# Designing a minibinder against a halobacterial output domain-containing protein

A tryptophan is the most distinctive residue of this site. It sits on a helix of the target, a halobacterial output domain-containing protein, among small side chains and many acidic ones. The binder is a helical, 79-residue miniprotein rich in arginine and lysine.

Target sequence: MTTESATRTYTTRAEAIQREIIDPIEASGEVTDARTAYNVEAIADEVLGDYAQGYACLVDADSFWWVVERHARPAEVRGGDR

Starting binder: GNELREIIREVERVLKRLRKKVKNSKSRYQVLKKVIKILRKIRRRIKRKARRLGVNPRRAKKKLKRQVWIFYRYVQRLN

Predicted starting complex, target first:
């Protein structure tokens, strides 16, 4: 019964990034392309486990969004007005 | 000012119903696509209303993000 509360693990870091970081960011609707708007690799370093732990999201909702906002890219990366 | 809070309460009710639909659905993917579209419409409503009211939507956006994350993790755990 408690298996639903367990952290989901992923075979590859790329899959973990897509499912645990990119998908929630884009589903929130603030941006359409998470990689353009945020340094997704830096977010992954803070919130995912590594190979030895099995790639999994290790933080709760509030911590996740705090980390995401800390790694917002400058507007020039998104092709914004100069 | 309570109109943004009411939108968030509506989101909570809608997501609660959609959790049941995802749980009972043979096609989880199709339900998730509908949920994402609904959430994007609600985000636009929050943004538009905040601009019209001249208020900062920060708190309402934070609550929406929290609900999105909780919903998405619920769906992932159905495996």
């Amino acid at each position: 019964m408690t298996t639903e509360s367990a952290t989901r693990t992923y075979t590859t870091r790329a899959e973990a990034i897509q499912r645990e970081i990119i998908d929630p960011i884009e589903a929130s609707g603030e941006v359409t392309d998470a990689r353009t708007a945020y340094n997704v690799e830096a977010i992954a370093d803070e919130v995912l486990g590594d190979y030895a732990q099995g790639y999994a999201c290790l933080v709760d909702a509030d911590s996740f969004w705090w980390v995401v906002e800390r790694h917002a890219r400058p507007a020039e990366v998104r092709g914004g007005d100069r | 000012g309570n109109e943004l809070r009411e939108i968030i309460r509506e989101v909570e009710r809608v997501l609660k119903r959609l959790r049941k639909k995802v749980k009972n659905s043979k096609s989880r993917y199709q339900v998730l696509k509908k949920v994402i579209k609904i959430l994007r419409k609600i985000r636009r409503r929050i943004k538009r209303k905040a601009r019209r009211l001249g208020v900062n939507p920060r708190r309402a956006k934070k609550k929406l993000k929290r609900q999105v994350w909780i919903f998405y993790r619920y769906v992932q755990r159905l495996n």

All structures and changes in binding here come from prediction, not from experiment. Each mutant is compared with the parent sequence, meaning the best design up to that point. The starting binder has no reliably modelled position on the target.

## 1. Arg43Ala, Lys65Ile, Arg73Tyr and Asn79Tyr

The predicted effect of Arg43Ala, Lys65Ile, Arg73Tyr and Asn79Tyr together is negative. They remove positive charge from the binder's third and fourth helices and enlarge its last residue. Losing charge could hurt against an acidic target, but neither design docks convincingly, so contacts cannot explain the result.

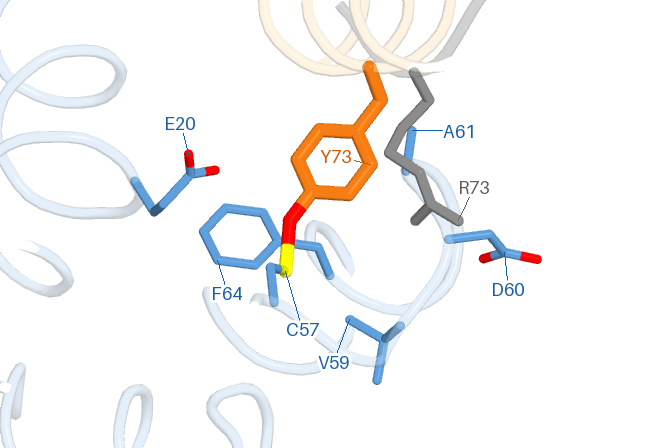
Arg73Tyr near target Glu20, Val59 and Asp60, with the parent overlaid on the mutant's pose, the old side chain gray, the new one orange and target residues blue. Throughout, dashed lines are the polar contacts of just the one model drawn; the text goes by what most predictions agree on, which may be fewer bonds.

## 2. Lys65Val

On its own, Lys65Val gives a predicted loss. A long, charged side chain on the binder's fourth helix becomes short and branched. The placement is still uncertain, so it is only a guess that reach or charge matters here.

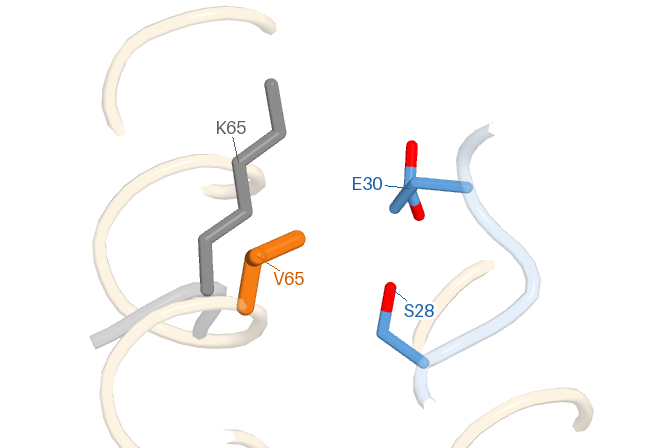
Lys65Val near target Ser28 and Glu30, with the parent overlaid on the mutant's pose.

## 3. Leu64Phe, Lys65Tyr, Arg66Lys and Arg77Thr

Combining Leu64Phe, Lys65Tyr, Arg66Lys and Arg77Thr makes a poorer predicted binder. The fourth helix becomes more aromatic and less positive. No dependable interface appears, and no single edit can be blamed.

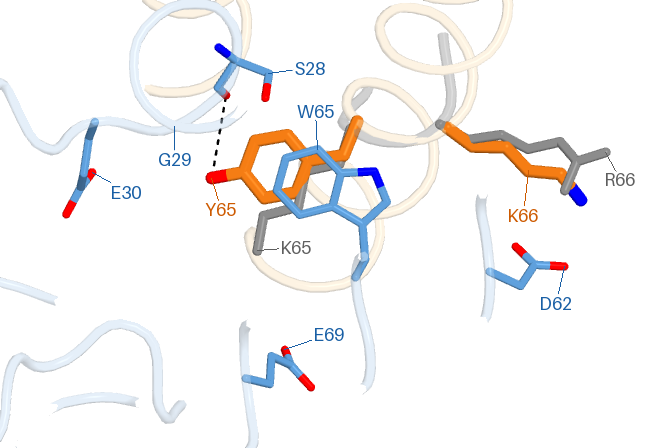
Lys65Tyr and Arg66Lys with target Glu30, Asp62, Trp65 and Glu69.

## 4. Val68Thr

With Val68Thr, predicted binding is essentially unchanged. Threonine keeps valine's shape on the fourth helix while swapping a methyl for a hydroxyl. The binder still has no settled position, and the parent sequence keeps valine.

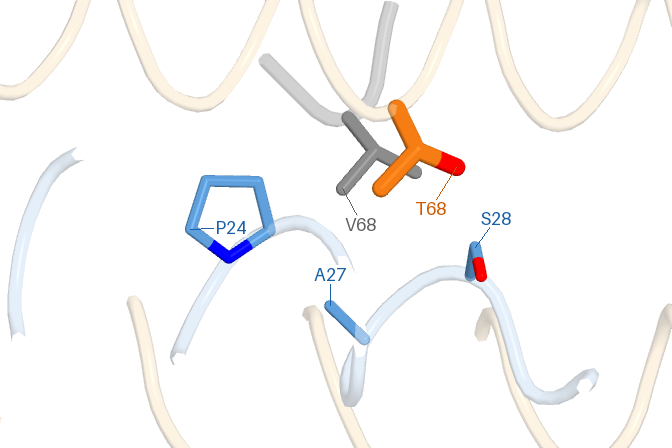
Val68Thr beside target Pro24, Ala27 and Ser28.

## 5. Lys61Arg, Arg66Lys, Arg73Pro and Asn79Glu

The set Lys61Arg, Arg66Lys, Arg73Pro and Asn79Glu is predicted to be damaging. Proline could disrupt the binder's fourth helix, and glutamate adds negative charge against an acidic target. Without a trustworthy complex, both explanations remain speculative.

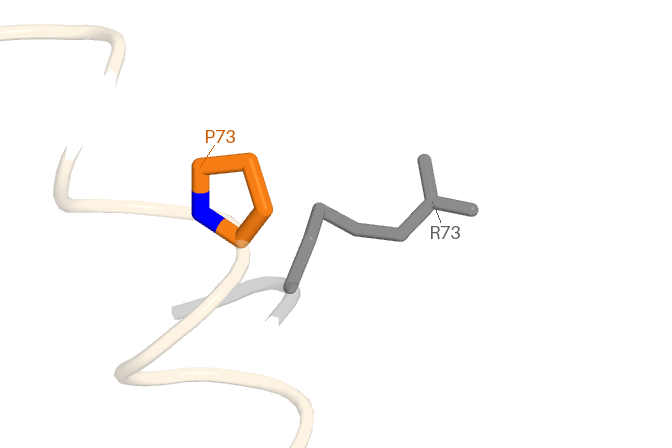
Arg73Pro, with the parent overlaid on the mutant's pose and no target residue near enough to draw.

## 6. Lys61His

Lys61His is predicted to be neutral. A mostly uncharged ring replaces lysine on the fourth helix, but the docking stays unresolved, so this says little about what the position needs. The edit is not kept.

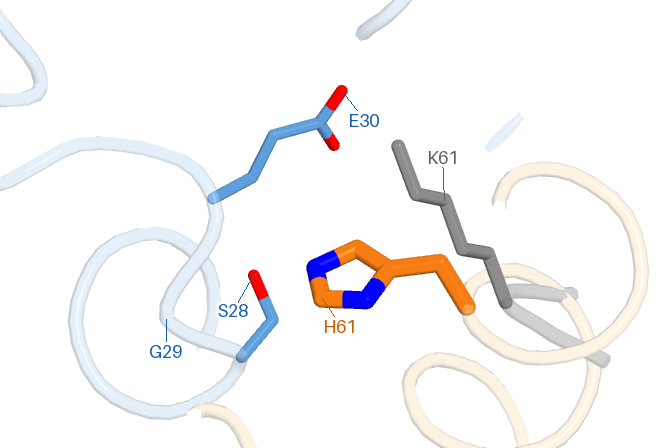
Lys61His near target Ser28, Gly29 and Glu30.

## 7. Arg43Leu, Arg73Ala, Gln76Arg and Arg77Lys

For Arg43Leu, Arg73Ala, Gln76Arg and Arg77Lys together, predicted binding is reduced. The third helix gains a hydrophobic side chain, and charge shifts along the fourth. There are again no reliable contacts to interpret.

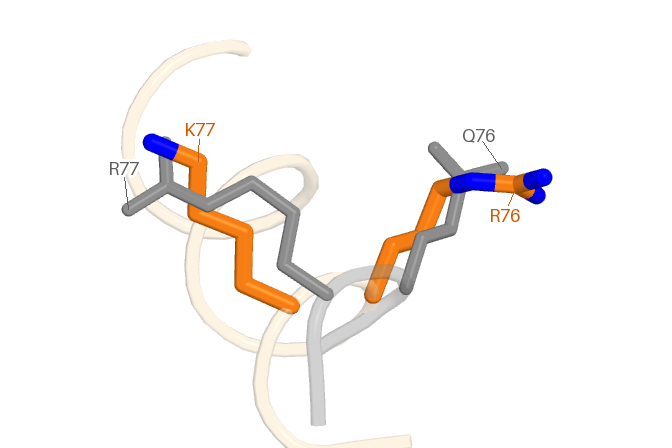
Gln76Arg and Arg77Lys, with the parent overlaid on the mutant's pose and no target residue near enough to draw.

## 8. Tyr72Ser

Tyr72Ser has a negative predicted effect. Serine keeps a hydroxyl but gives up a large aromatic surface on the fourth helix. That surface may be useful, although neither model is secure enough to show how. The starting design remains the parent sequence.

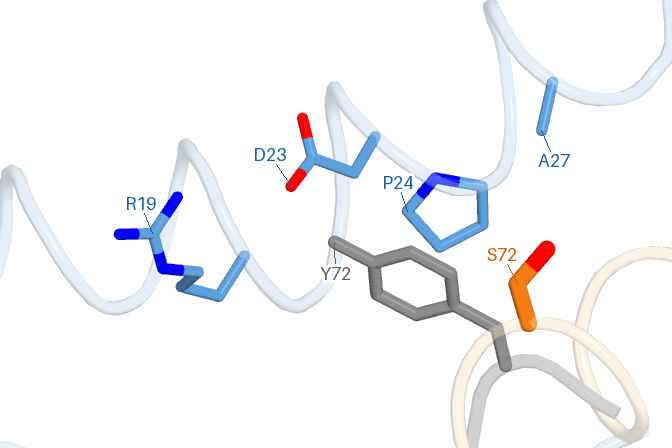
Tyr72Ser with target Arg19, Asp23, Pro24 and Ala27.

## 9. Arg40Lys, Arg43Val, Lys65Arg and Trp69Phe

Arg40Lys, Arg43Val, Lys65Arg and Trp69Phe together bring a predicted gain. For the first time, the binder takes up a well-defined position.

On its fourth helix, Phe69 nestles among the target's Pro24, Asp60, Ala61, Phe64 and Trp65, a largely nonpolar patch that suits an aromatic ring. Binder Arg65 forms salt bridges with target Glu30 and Glu69, lies against target Trp65 and hydrogen-bonds to it through the binder backbone. On the third helix, Val43 rests on target Ser28, while Lys40 only grazes target Glu26 and Ala27.

Phenylalanine may fit where tryptophan was too bulky, but this mutant cannot apportion the credit. All four edits enter the parent sequence.

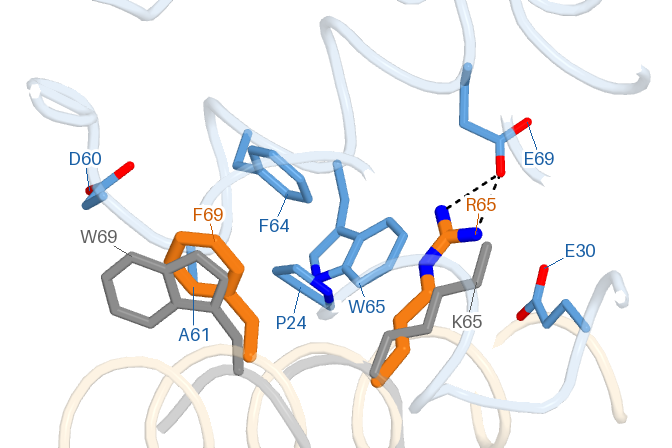
Trp69Phe and Lys65Arg with target Pro24, Glu30, Phe64, Trp65 and Glu69.

## 10. Arg73Lys

Arg73Lys is predicted to be tolerated, with no clear change. The binder's arginine hydrogen-bonds to the backbone of target Val59, whereas lysine forms a salt bridge with target Glu20. One polar interaction seems to compensate for the other, and arginine stays.

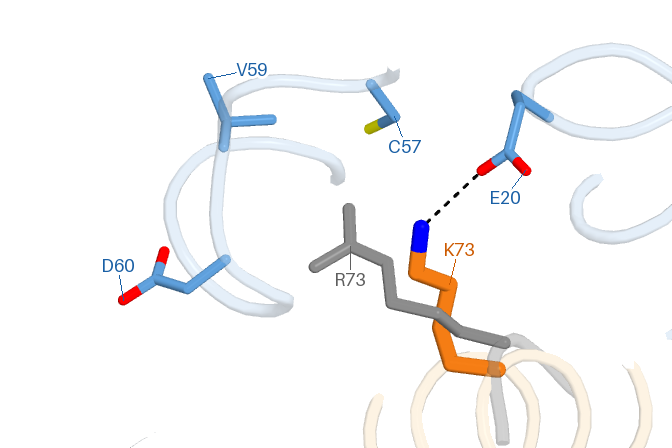
Arg73Lys among target Glu20, Cys57, Val59 and Asp60.

## 11. Lys61Tyr and Arg77Met

Pairing Lys61Tyr with Arg77Met causes a large predicted loss. In the parent sequence, binder Lys61 leans against target Glu30 and binder Arg77 just brushes target Ala6. The mutant no longer docks reliably. Those modest contacts hardly explain so large a drop; removing two positive charges may contribute, but the edits cannot be separated.

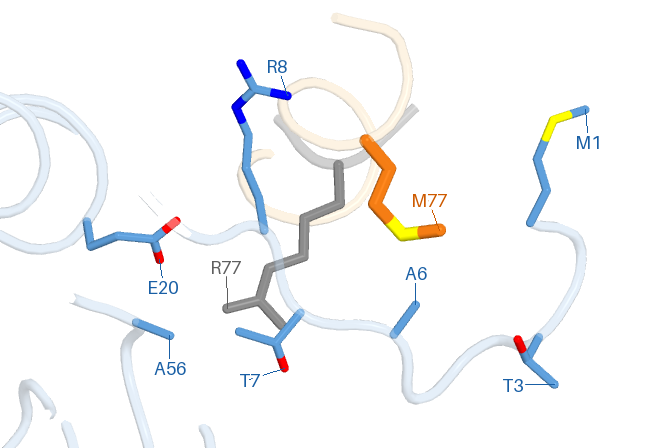
Arg77Met near target Thr3, Ala6, Arg8 and Glu20.

## 12. Tyr72Leu

Tyr72Leu makes a much poorer predicted binder. The binder's tyrosine lies across target Asp23 and Pro24 and hydrogen-bonds to Asp23; with leucine, the well-defined complex is lost. Serine also fared worse here, which suggests that neither a small polar group nor hydrophobic bulk alone can replace a ring tipped with a hydroxyl.

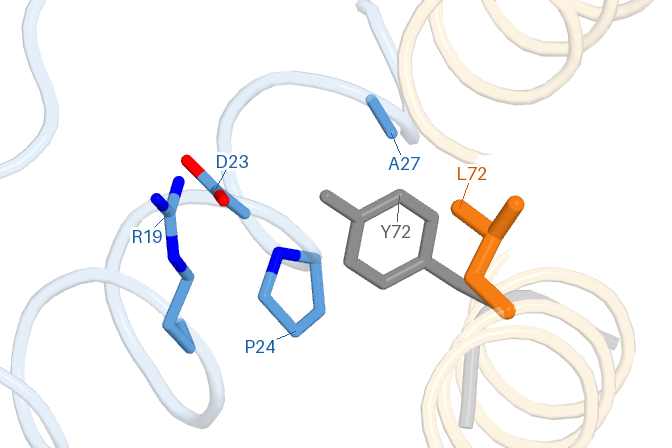
Tyr72Leu near target Asp23, Pro24 and Ala27, with the mutant overlaid on the parent's pose.

## 13. Lys40Arg

With Lys40Arg, which restores the starting residue, predicted binding is improved. Where lysine made only glancing contact, arginine lies against target Glu26 and Ala27 and engages Glu26 through both a salt bridge and a hydrogen bond to its backbone. The broad guanidinium group probably lets it satisfy both partners.

Elsewhere, binder Arg73 gains a salt bridge with target Glu20, the backbone of binder Gln76 hydrogen-bonds to target Arg8, and binder Arg77 bonds to the backbone of target Ala6. Arg40 is carried forward, so the gain in mutant 9 evidently did not depend on lysine here.

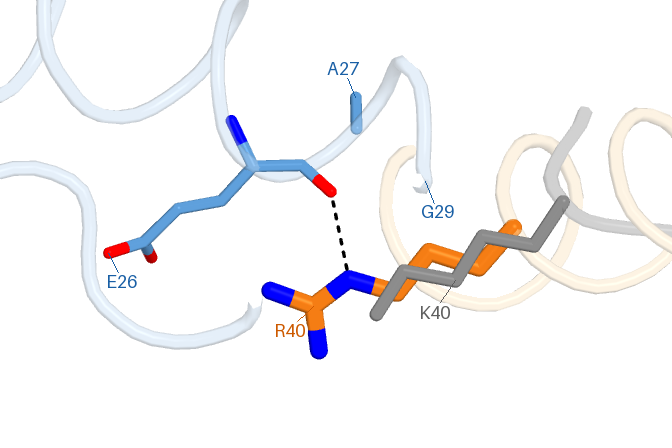
Lys40Arg with target Glu26, Ala27 and Gly29.

## 14. Gln76Leu

Gln76Leu yields a large predicted gain. Near the end of the binder's fourth helix, glutamine hydrogen-bonds to target Tyr10 and the backbone of target Arg19. Leucine gives up those bonds but still rests against Arg19 and keeps its own backbone bond to target Arg8. The salt bridge from binder Arg73 to target Glu20 also disappears.

The lost contacts do not explain the gain. Leucine may better suit the hydrocarbon stretch of the arginine side chain, cost less to remove from water, and favor the helix. It joins the parent sequence.

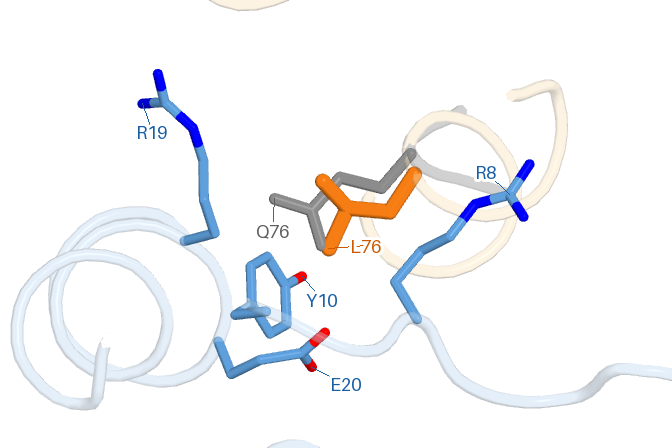
Gln76Leu among target Arg8, Tyr10, Arg19 and Glu20.

## 15. Glu3Lys

Glu3Lys leaves predicted binding about where it was. Neither side chain, on the binder's first helix, makes lasting contact with the target. Extra positive charge away from the interface seems to offer little, and the edit is dropped.

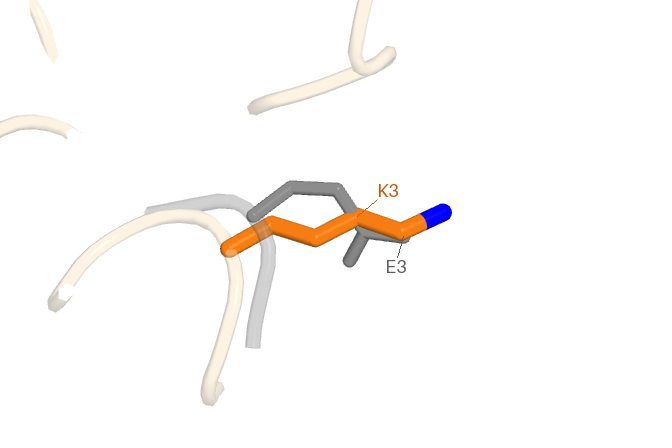
Glu3Lys, with no target residue near enough to draw.

## 16. Arg73Gln

The predicted effect of Arg73Gln is negative. The binder trades its hydrogen bond to the backbone of target Val59 for one to target Glu20, and binder Phe69 loses contact with target Pro24. Lysine also reached Glu20 and was tolerated, so positive charge probably matters here. Arginine is retained.

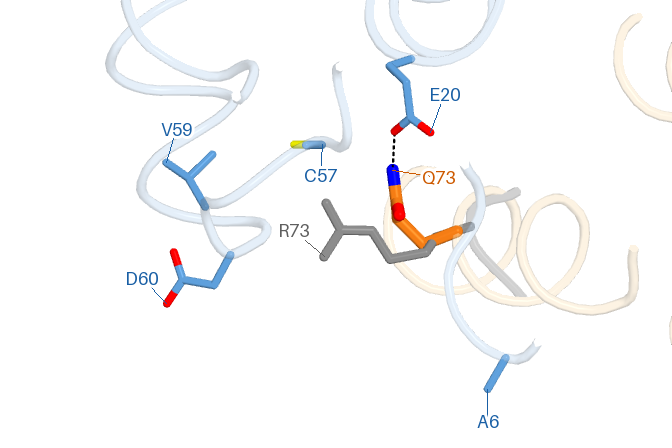
Arg73Gln with target Glu20, Cys57, Val59 and Asp60.

## 17. Ile70Asn and Arg73Gln

Ile70Asn combined with Arg73Gln also gives a predicted loss. Binder Ile70 sits against target Ala61, which asparagine scarcely reaches, and Gln73 again bonds to target Glu20 in place of Val59. Binder Phe69 leaves target Pro24 and picks up Cys57, while binder Arg28 and Leu76 gain contacts with target Arg8 and Glu20, respectively.

Because Arg73Gln is unfavorable alone, any separate cost of Ile70Asn is uncertain. Neither edit is kept.

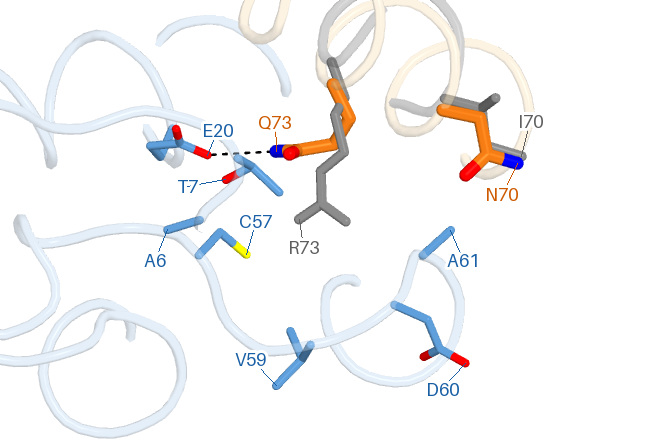
Arg73Gln and Ile70Asn near target Glu20, Val59, Asp60 and Ala61.

## 18. Val31Asp and Asn79Gln

Together, Val31Asp and Asn79Gln are predicted to be advantageous. Binder position 31 lies in a loop and has no persistent target contact before or after. At the binder's C-terminus, asparagine only skims target Arg8, while the longer glutamine settles against it. That may explain the gain, but an indirect effect of Asp31 cannot be excluded. Both are carried forward.

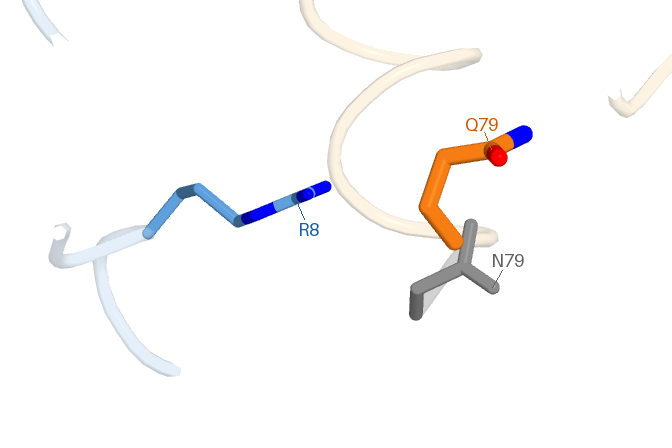
Asn79Gln beside target Arg8.

## 19. Val43Leu

Val43Leu is predicted to be strongly damaging. Both side chains touch target Ser28, but with leucine, binder Arg40 loses a hydrogen bond to the backbone of target Val31 and binder Ile70 loses contact with target Ala61. Binder Arg65 gains some packing against target Glu30. The longer side chain plausibly wedges the third helix out of position, so valine stays.

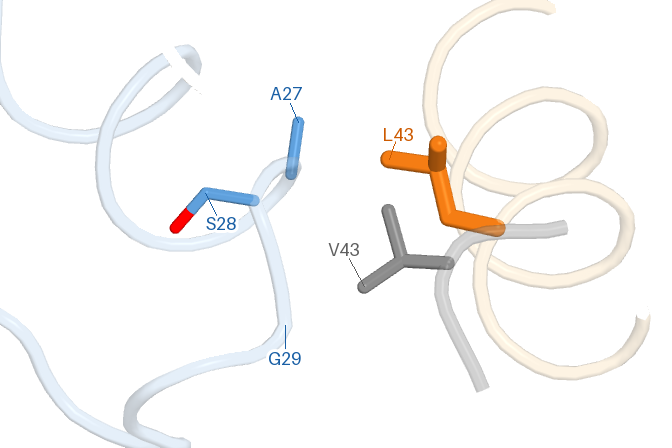
Val43Leu with target Ala27, Ser28 and Gly29.

## What this target wants from a binder

Mutant 18 is the best design overall. It is a far better predicted binder than the start, with a confidently modelled interface, and carries Val31Asp, Arg43Val, Lys65Arg, Trp69Phe, Gln76Leu and Asn79Gln.

Final binder: GNELREIIREVERVLKRLRKKVKNSKSRYQDLKKVIKILRKIVRRIKRKARRLGVNPRRAKKKLRRQVFIFYRYVLRLQ

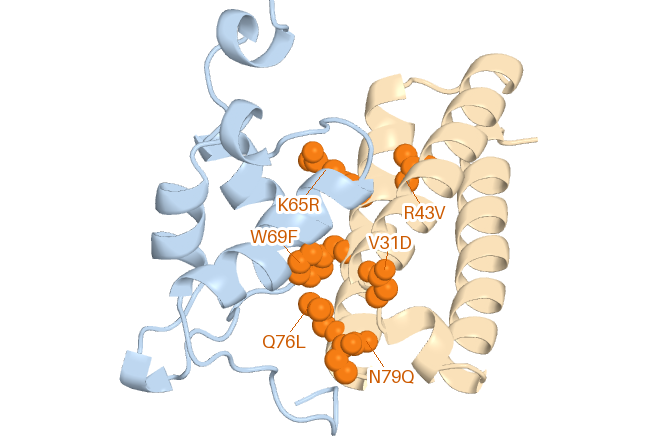
The whole final complex, with the target pale blue, the binder pale orange and side chains that differ from the start as orange spheres.

The predictions favor a nonpolar center on the binder's third and fourth helices. Binder Phe69 occupies the patch around target Pro24, Phe64 and Trp65, though it was never tested alone. Binder Ile36, Leu39 and Val68 surround target Ala27, and binder Ile70 covers target Ala61. Single edits give firmer support to tyrosine at binder position 72, compact valine at 43 and leucine at 76.

Around that center, they favor long, positive side chains. Binder Arg40 bonds to the target backbone at Glu26 and Val31, and position 73 takes arginine or lysine. Binder Lys47, Arg65 and Arg66 pair with target Glu30, Glu69 and Asp62, respectively.

The predictions argue against leucine at binder position 43, leucine or serine at 72, neutral glutamine at 73, and changing Lys61 and Arg77 together to uncharged residues. They also caution against judging a side chain by its hydrogen bonds alone: at position 76, hydrophobic leucine is strongly favored over the glutamine that makes them.